The target was a GCN5 family acetyltransferase from an unclassified Curtobacterium.

Target sequence: MISAEPFDAPDAQRLRAAQRIEIDSTYGRDTEPGEKPTAESITAFFLARDAAGTPLGCGGLREIEDGIVEIKRMYVRSEARGIGVATAILRQLEESARELGSPAVVLETGTEQRRAIAFYEREGFTRIANFGPYRGAPLSVCYSKIL

Starting minibinder sequence: SRKERIEKRIKYLKALLKYKIWELQAAIDDLKIAKGLGKAPPSFVAKNARDQKRLIAQIASLKKQIAEQEAKL

Every structure and outcome here was predicted by computer rather than measured in an experiment.

In step 1, K18Q, W22D and D30V made the binder less sticky toward the target, as predicted. On the binder's first helix, K18 and D30 had formed salt bridges with the target's E65 and R127, while W22 had rested against its I128 and F131. Losing those charges or the large aromatic ring could have mattered, but the variant had no reliable placement to inspect.

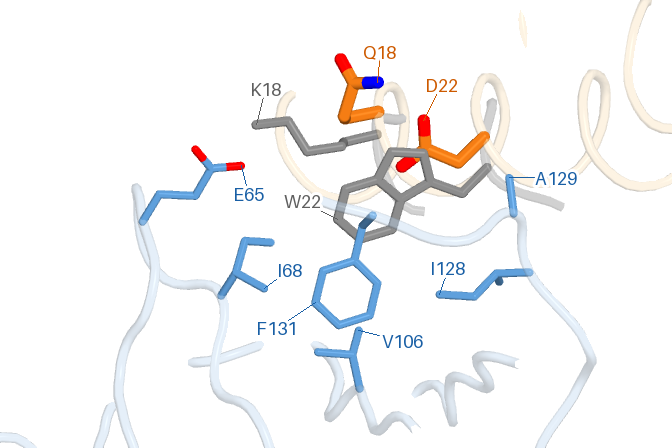
W22D and K18Q are overlaid on the earlier pose near target E65, I128 and F131, with old side chains gray, new ones orange and target residues blue. Dashes in these pictures mark polar contacts in a single prediction; a bond that most other predictions lack is treated as absent in the text.

Step 2 combined L16V, E23A and D30W, and modelled binding underperformed the starting design. The binder's L16 had touched the target's P103 and I146, and E23 had lain against target T126 and I128. Both side chains were shortened, while a bulky ring replaced the charge facing target R127. No dependable pose emerged, and the starting design was kept.

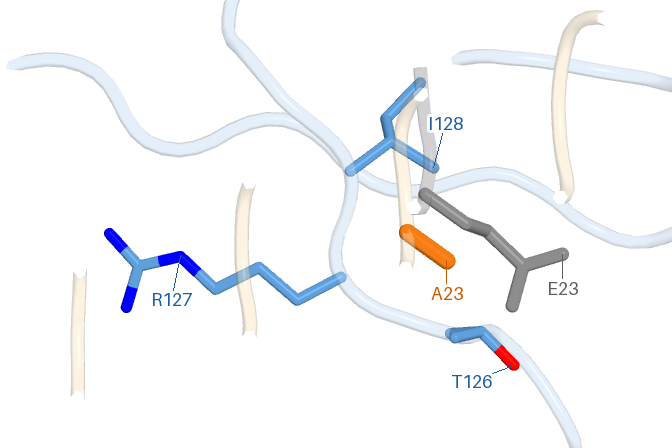
E23A is shown beside target T126, R127 and I128.

Step 3 introduced E23F, A27L and L37E, which together were beneficial for predicted binding. F23 kept contact with the target's I128, L27 only grazed its A129, and position 37 made no lasting contact before or after. The binder also shifted: its Y19 gained a hydrogen bond to target S144, and its W22 left target I128 and A129 for I64 and E65. This new seating may explain the gain, though no single mutation could be credited. All three were carried forward.

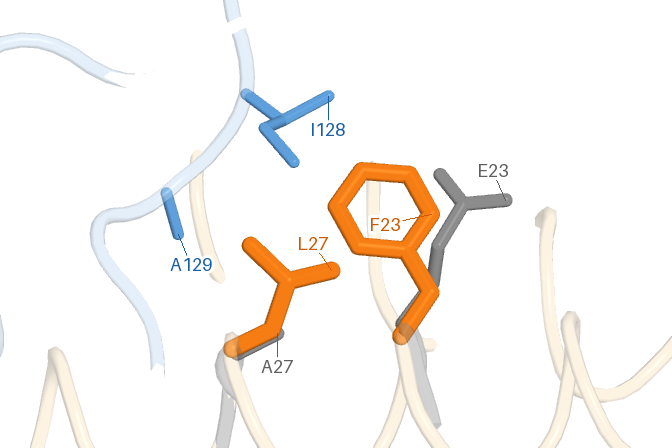
E23F and A27L are shown near target I128 and A129, with the old binder overlaid on the new pose.

Step 4 tested L16V alone, and predicted recognition of the target was poorer. The leucine had leaned on the target's P103, whereas the valine variant could not be placed with confidence. Valine is shorter and less suited to a helix, so either lost reach or a less stable helix could explain the decline.

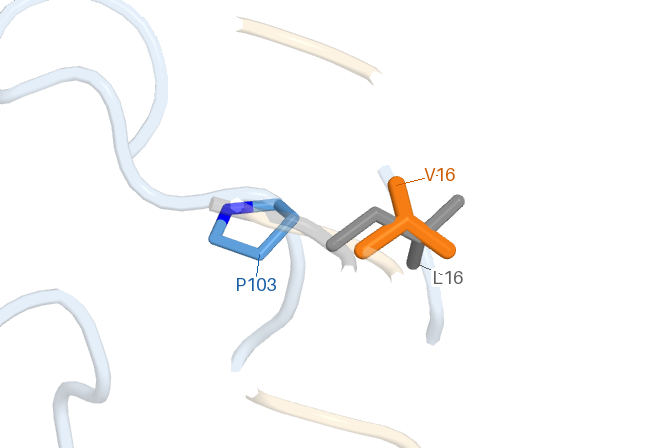
L16V is shown next to target P103.

Under K18I, D29A and D30V in step 5, computed affinity fell steeply. In the best design so far, the binder's K18 and D29 had formed salt bridges with the target's D66 and R135, and D30 had touched target A129. Nonpolar replacements could not pair with those charges, a possible cost that the uncertain pose left unconfirmed.

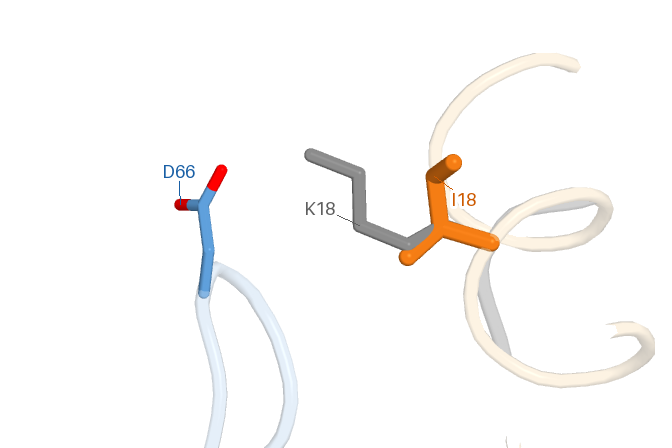
K18I is overlaid on the earlier pose near target D66.

In step 6, K18H and L27M left the modelled binder about as sticky as the best design so far. H18 traded the salt bridge with the target's D66 for a hydrogen bond to that residue's backbone and contact with target I68. M27, like the leucine, only brushed target A129. The salt bridge therefore seemed replaceable, but neither mutation was kept.

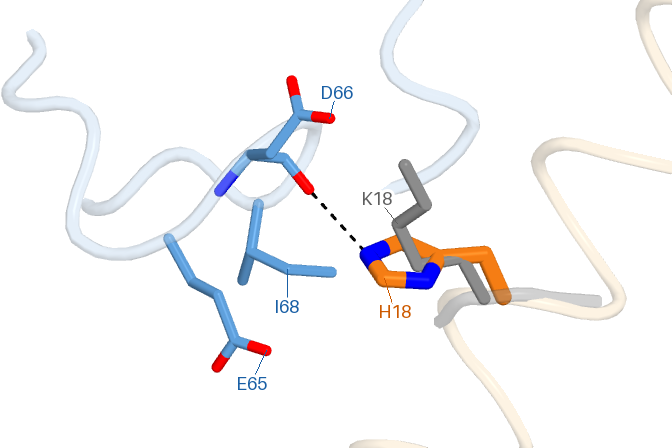
K18H is shown among target E65, D66 and I68.

Step 7 paired A15R with D29N, and predicted binding underperformed the best design so far. R15 retained the alanine's contact with the target's P103 and added a hydrogen bond to the backbone of target G101. N29 still touched target R135 but lost the salt bridge. That loss may have outweighed the new bond, or arginine may have suited the site poorly.

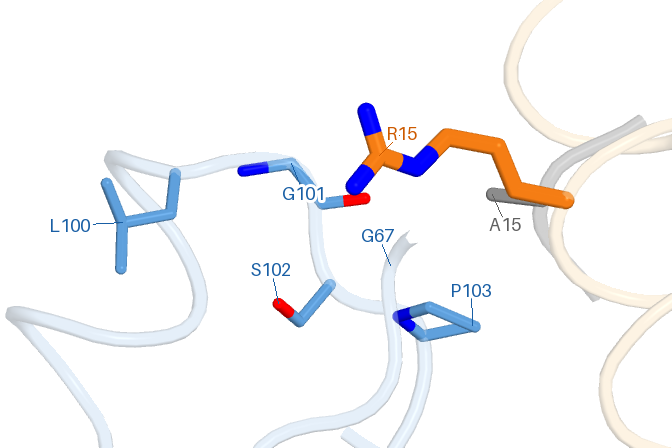
A15R is shown along target L100, G101, S102 and P103.

Step 8 made the single mutation A26L, which was beneficial for computed binding. The alanine had scarcely reached the target's A129, N130 and F131, while the leucine settled against F131. Nearby, the binder's W22 exchanged contact with target I64 for I128. The larger nonpolar side chain probably filled space beside the target's aromatic ring, and it was carried forward.

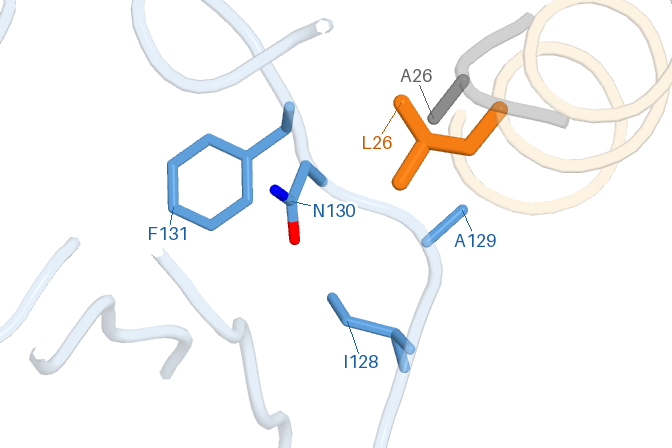
A26L is shown beside target I128, A129, N130 and F131.

With L16Y, W22L and L26V in step 9, predicted recognition was much poorer. The binder's W22 had spanned the target's E65, I68, V106, I128 and F131, but L22 reached only I128 and A129. V26 lost target F131, and Y16 touched target I146 in place of P103 as the binder shifted. The smaller side chains at 22 and 26 plausibly left the hydrophobic surface poorly covered, although the tyrosine may also have contributed.

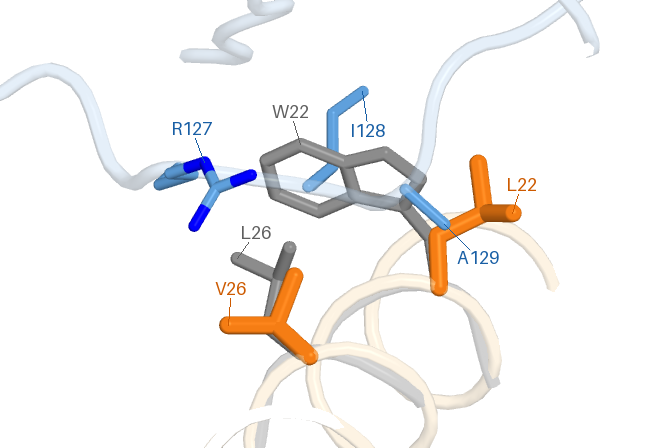
W22L and L26V are shown near target R127, I128 and A129, with the old binder overlaid on the new pose.

Under K18H, Y19N and W22N in step 10, modelled affinity dropped sharply. The binder adopted a different pose, with H18 and N22 making no sustained contact. Y19 had lain against the target's I68, A104 and I146, whereas N19 hydrogen-bonded to the backbone of target A129. Since K18H had been tolerated in step 6, replacing the aromatic rings with small polar groups was the likelier cause.

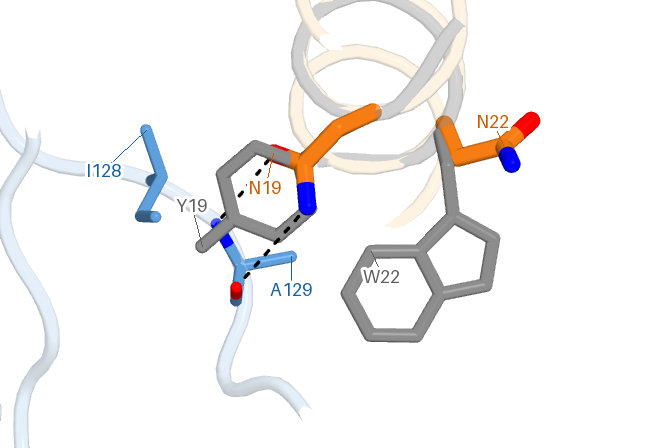
Y19N and W22N are shown near target I128 and A129, with the old binder overlaid on the new pose.

In step 11, F23E and D30Q made the binder far stickier in the prediction. E23, restored to its starting identity, touched the target's I128 as the phenylalanine had, and Q30 touched target A129 as the aspartate had. The binder's W22 moved from target I128 back to I64. These modest contact changes did not explain so large a gain. Both mutations were carried forward.

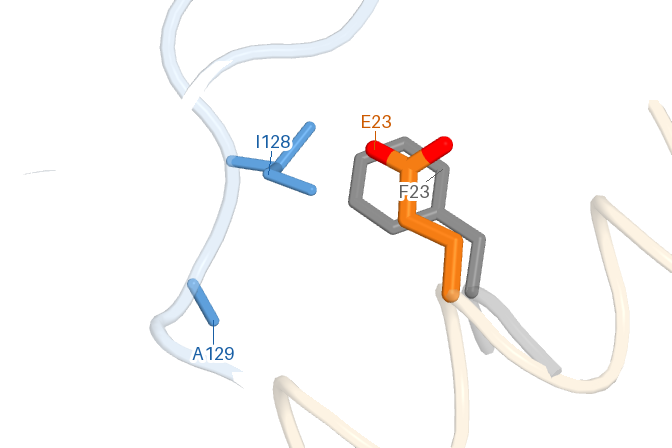
F23E is shown beside target I128 and A129.

Step 12 combined Y19L and W22I, and computed binding fell far short of the best design so far. L19 only skimmed the target strands where the tyrosine had sat, and I22 moved to the target's I128 and A129. In the shifted pose, the binder's L16 lost target I146 and its L26 lost target F131. Both replacements were hydrophobic, which suggested that ring size and shape mattered at one or both positions.

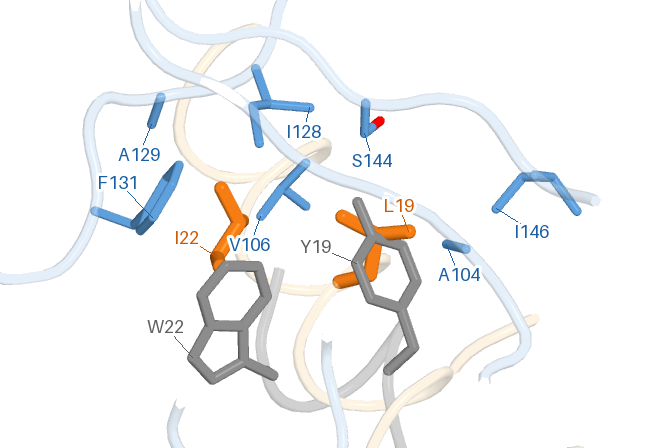
Y19L and W22I are shown with target A104, V106, I128, A129, F131, S144 and I146.

Step 13 brought Y19F and L31I, a neutral pair for predicted binding. F19 could not hydrogen-bond to the target's S144, but it lay against that residue and target I68, A104, V106 and I146. Position 31 had no persistent contact in either form. The ring appeared sufficient without its hydroxyl, and the best design so far stayed unchanged.

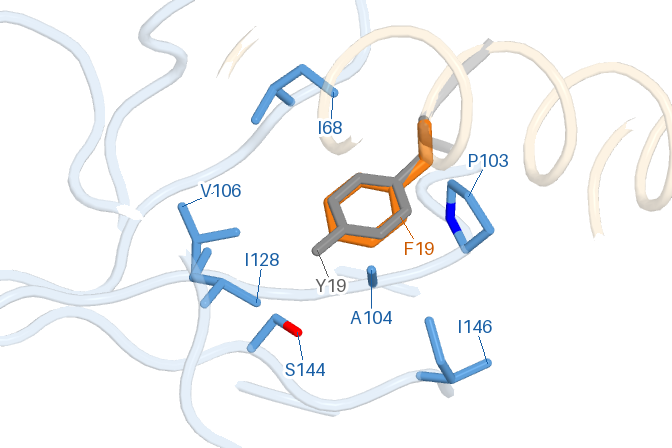
Y19F is shown among target I68, A104, V106, S144 and I146.

With Y19R and D29N in step 14, modelled recognition was far poorer. The binder's D29 had by now only grazed the target's R135, while Y19 had occupied the largely nonpolar patch around target I68, A104 and I146. A flexible, charged arginine probably suited that patch badly, but the variant had no trustworthy pose and the mutations were not separated.

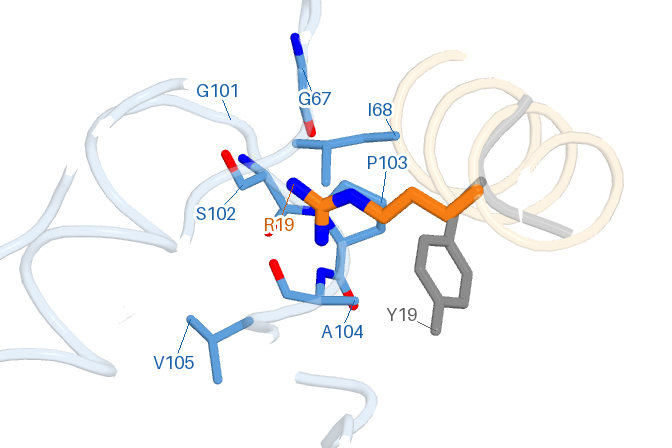
Y19R is overlaid on the earlier pose near target I68, P103 and A104.

Under K18R, D29F and I33V in step 15, predicted affinity moved far downward. The binder's K18 had held the target's D66 through a salt bridge and a hydrogen bond to its backbone. I33 had rested against target R135, which D29 had barely reached. Arginine preserved the positive charge, so a changed shape at any of these positions was a possible cause, unresolved without a reliable pose.

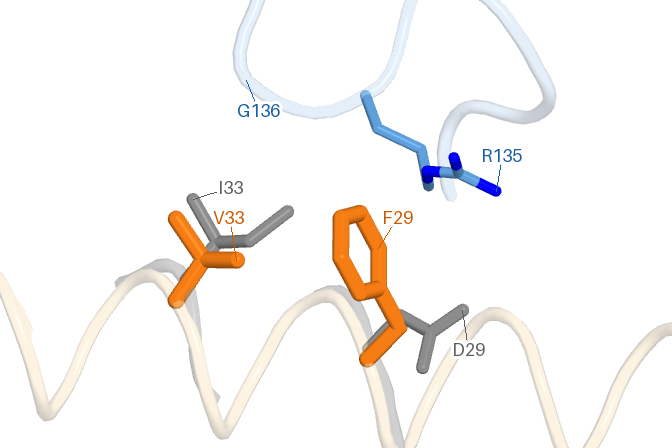
D29F and I33V are overlaid on the earlier pose near target R135 and G136.

In step 16, Y19F alone left the binder no more or less sticky in the model. The phenylalanine again covered the tyrosine's patch and added the target's V106, while the binder's W22 lost target I64. This isolated mutation supported the inference that the ring mattered more than the hydrogen bond to target S144. Tyrosine was retained.

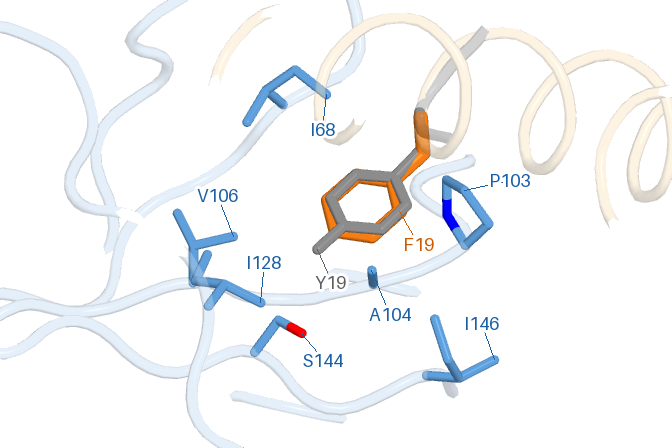
Y19F is shown with target I68, P103, A104, V106, S144 and I146.

Step 17 combined A15T, K18Y and E23G, and predicted binding greatly underperformed the best design so far. The binder's A15, K18 and E23 had contacted the target's P103, D66 and I128, respectively. Tyrosine removed a charge, while threonine and especially glycine tend to weaken helices. Any of these could have contributed, and the variant's placement was too uncertain to say more.

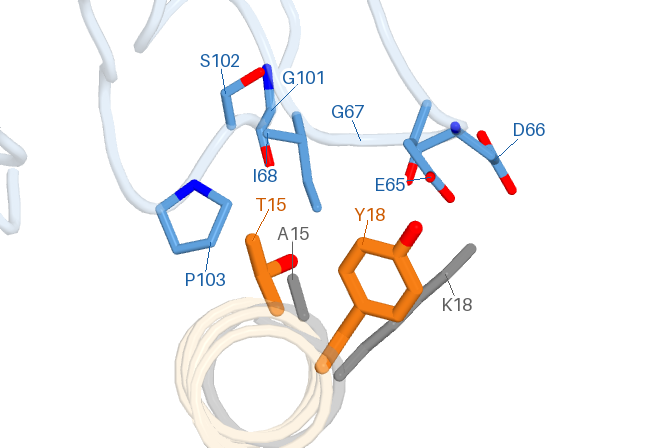
K18Y and A15T are overlaid on the earlier pose near target E65, D66, I68 and P103.

The best design overall came from step 11 and differed from the start by A26L, A27L, D30Q and L37E. Its predicted binding was far better than the start's, with a confidently modelled interface.

Final sequence: SRKERIEKRIKYLKALLKYKIWELQLLIDQLKIAKGEGKAPPSFVAKNARDQKRLIAQIASLKKQIAEQEAKL

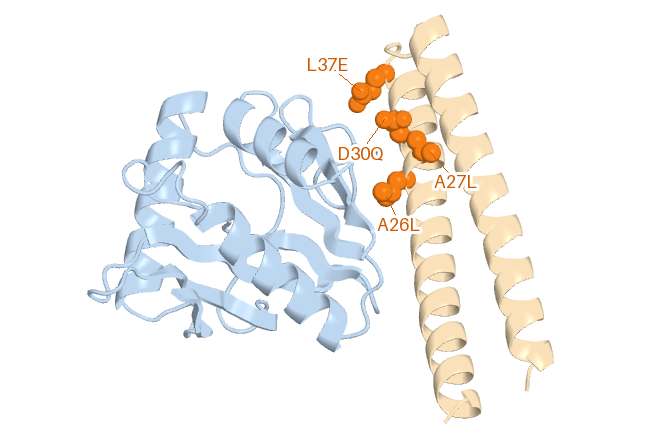
The whole final complex is shown with the target pale blue, the binder pale orange and side chains that differ from the start as orange spheres.

The predictions favored a helix carrying large hydrophobic side chains at binder positions 19, 22 and 26. Tyrosine or phenylalanine at 19 covered the target's I68, A104 and I146, tryptophan at 22 spanned its I64, E65, I68, V106 and F131, and leucine at 26 outdid alanine beside its F131. At one end, binder Y12, A15 and L16 gathered around target P103, with leucine preferred to valine at 16.

Around this core, the predictions favored lysine or possibly histidine at binder position 18, facing target D66, and the polar pair E23 and Q30 beside target I128 and A129. Binder I33 rested on target R135, though its contribution was never isolated. The changes to avoid were shortening L16 and putting nonaromatic residues at 19 or 22, the latter judged only from combined mutations. Salt bridges and hydrogen bonds alone were unreliable guides to predicted binding, which seemed to depend more on keeping the target's hydrophobic surface covered.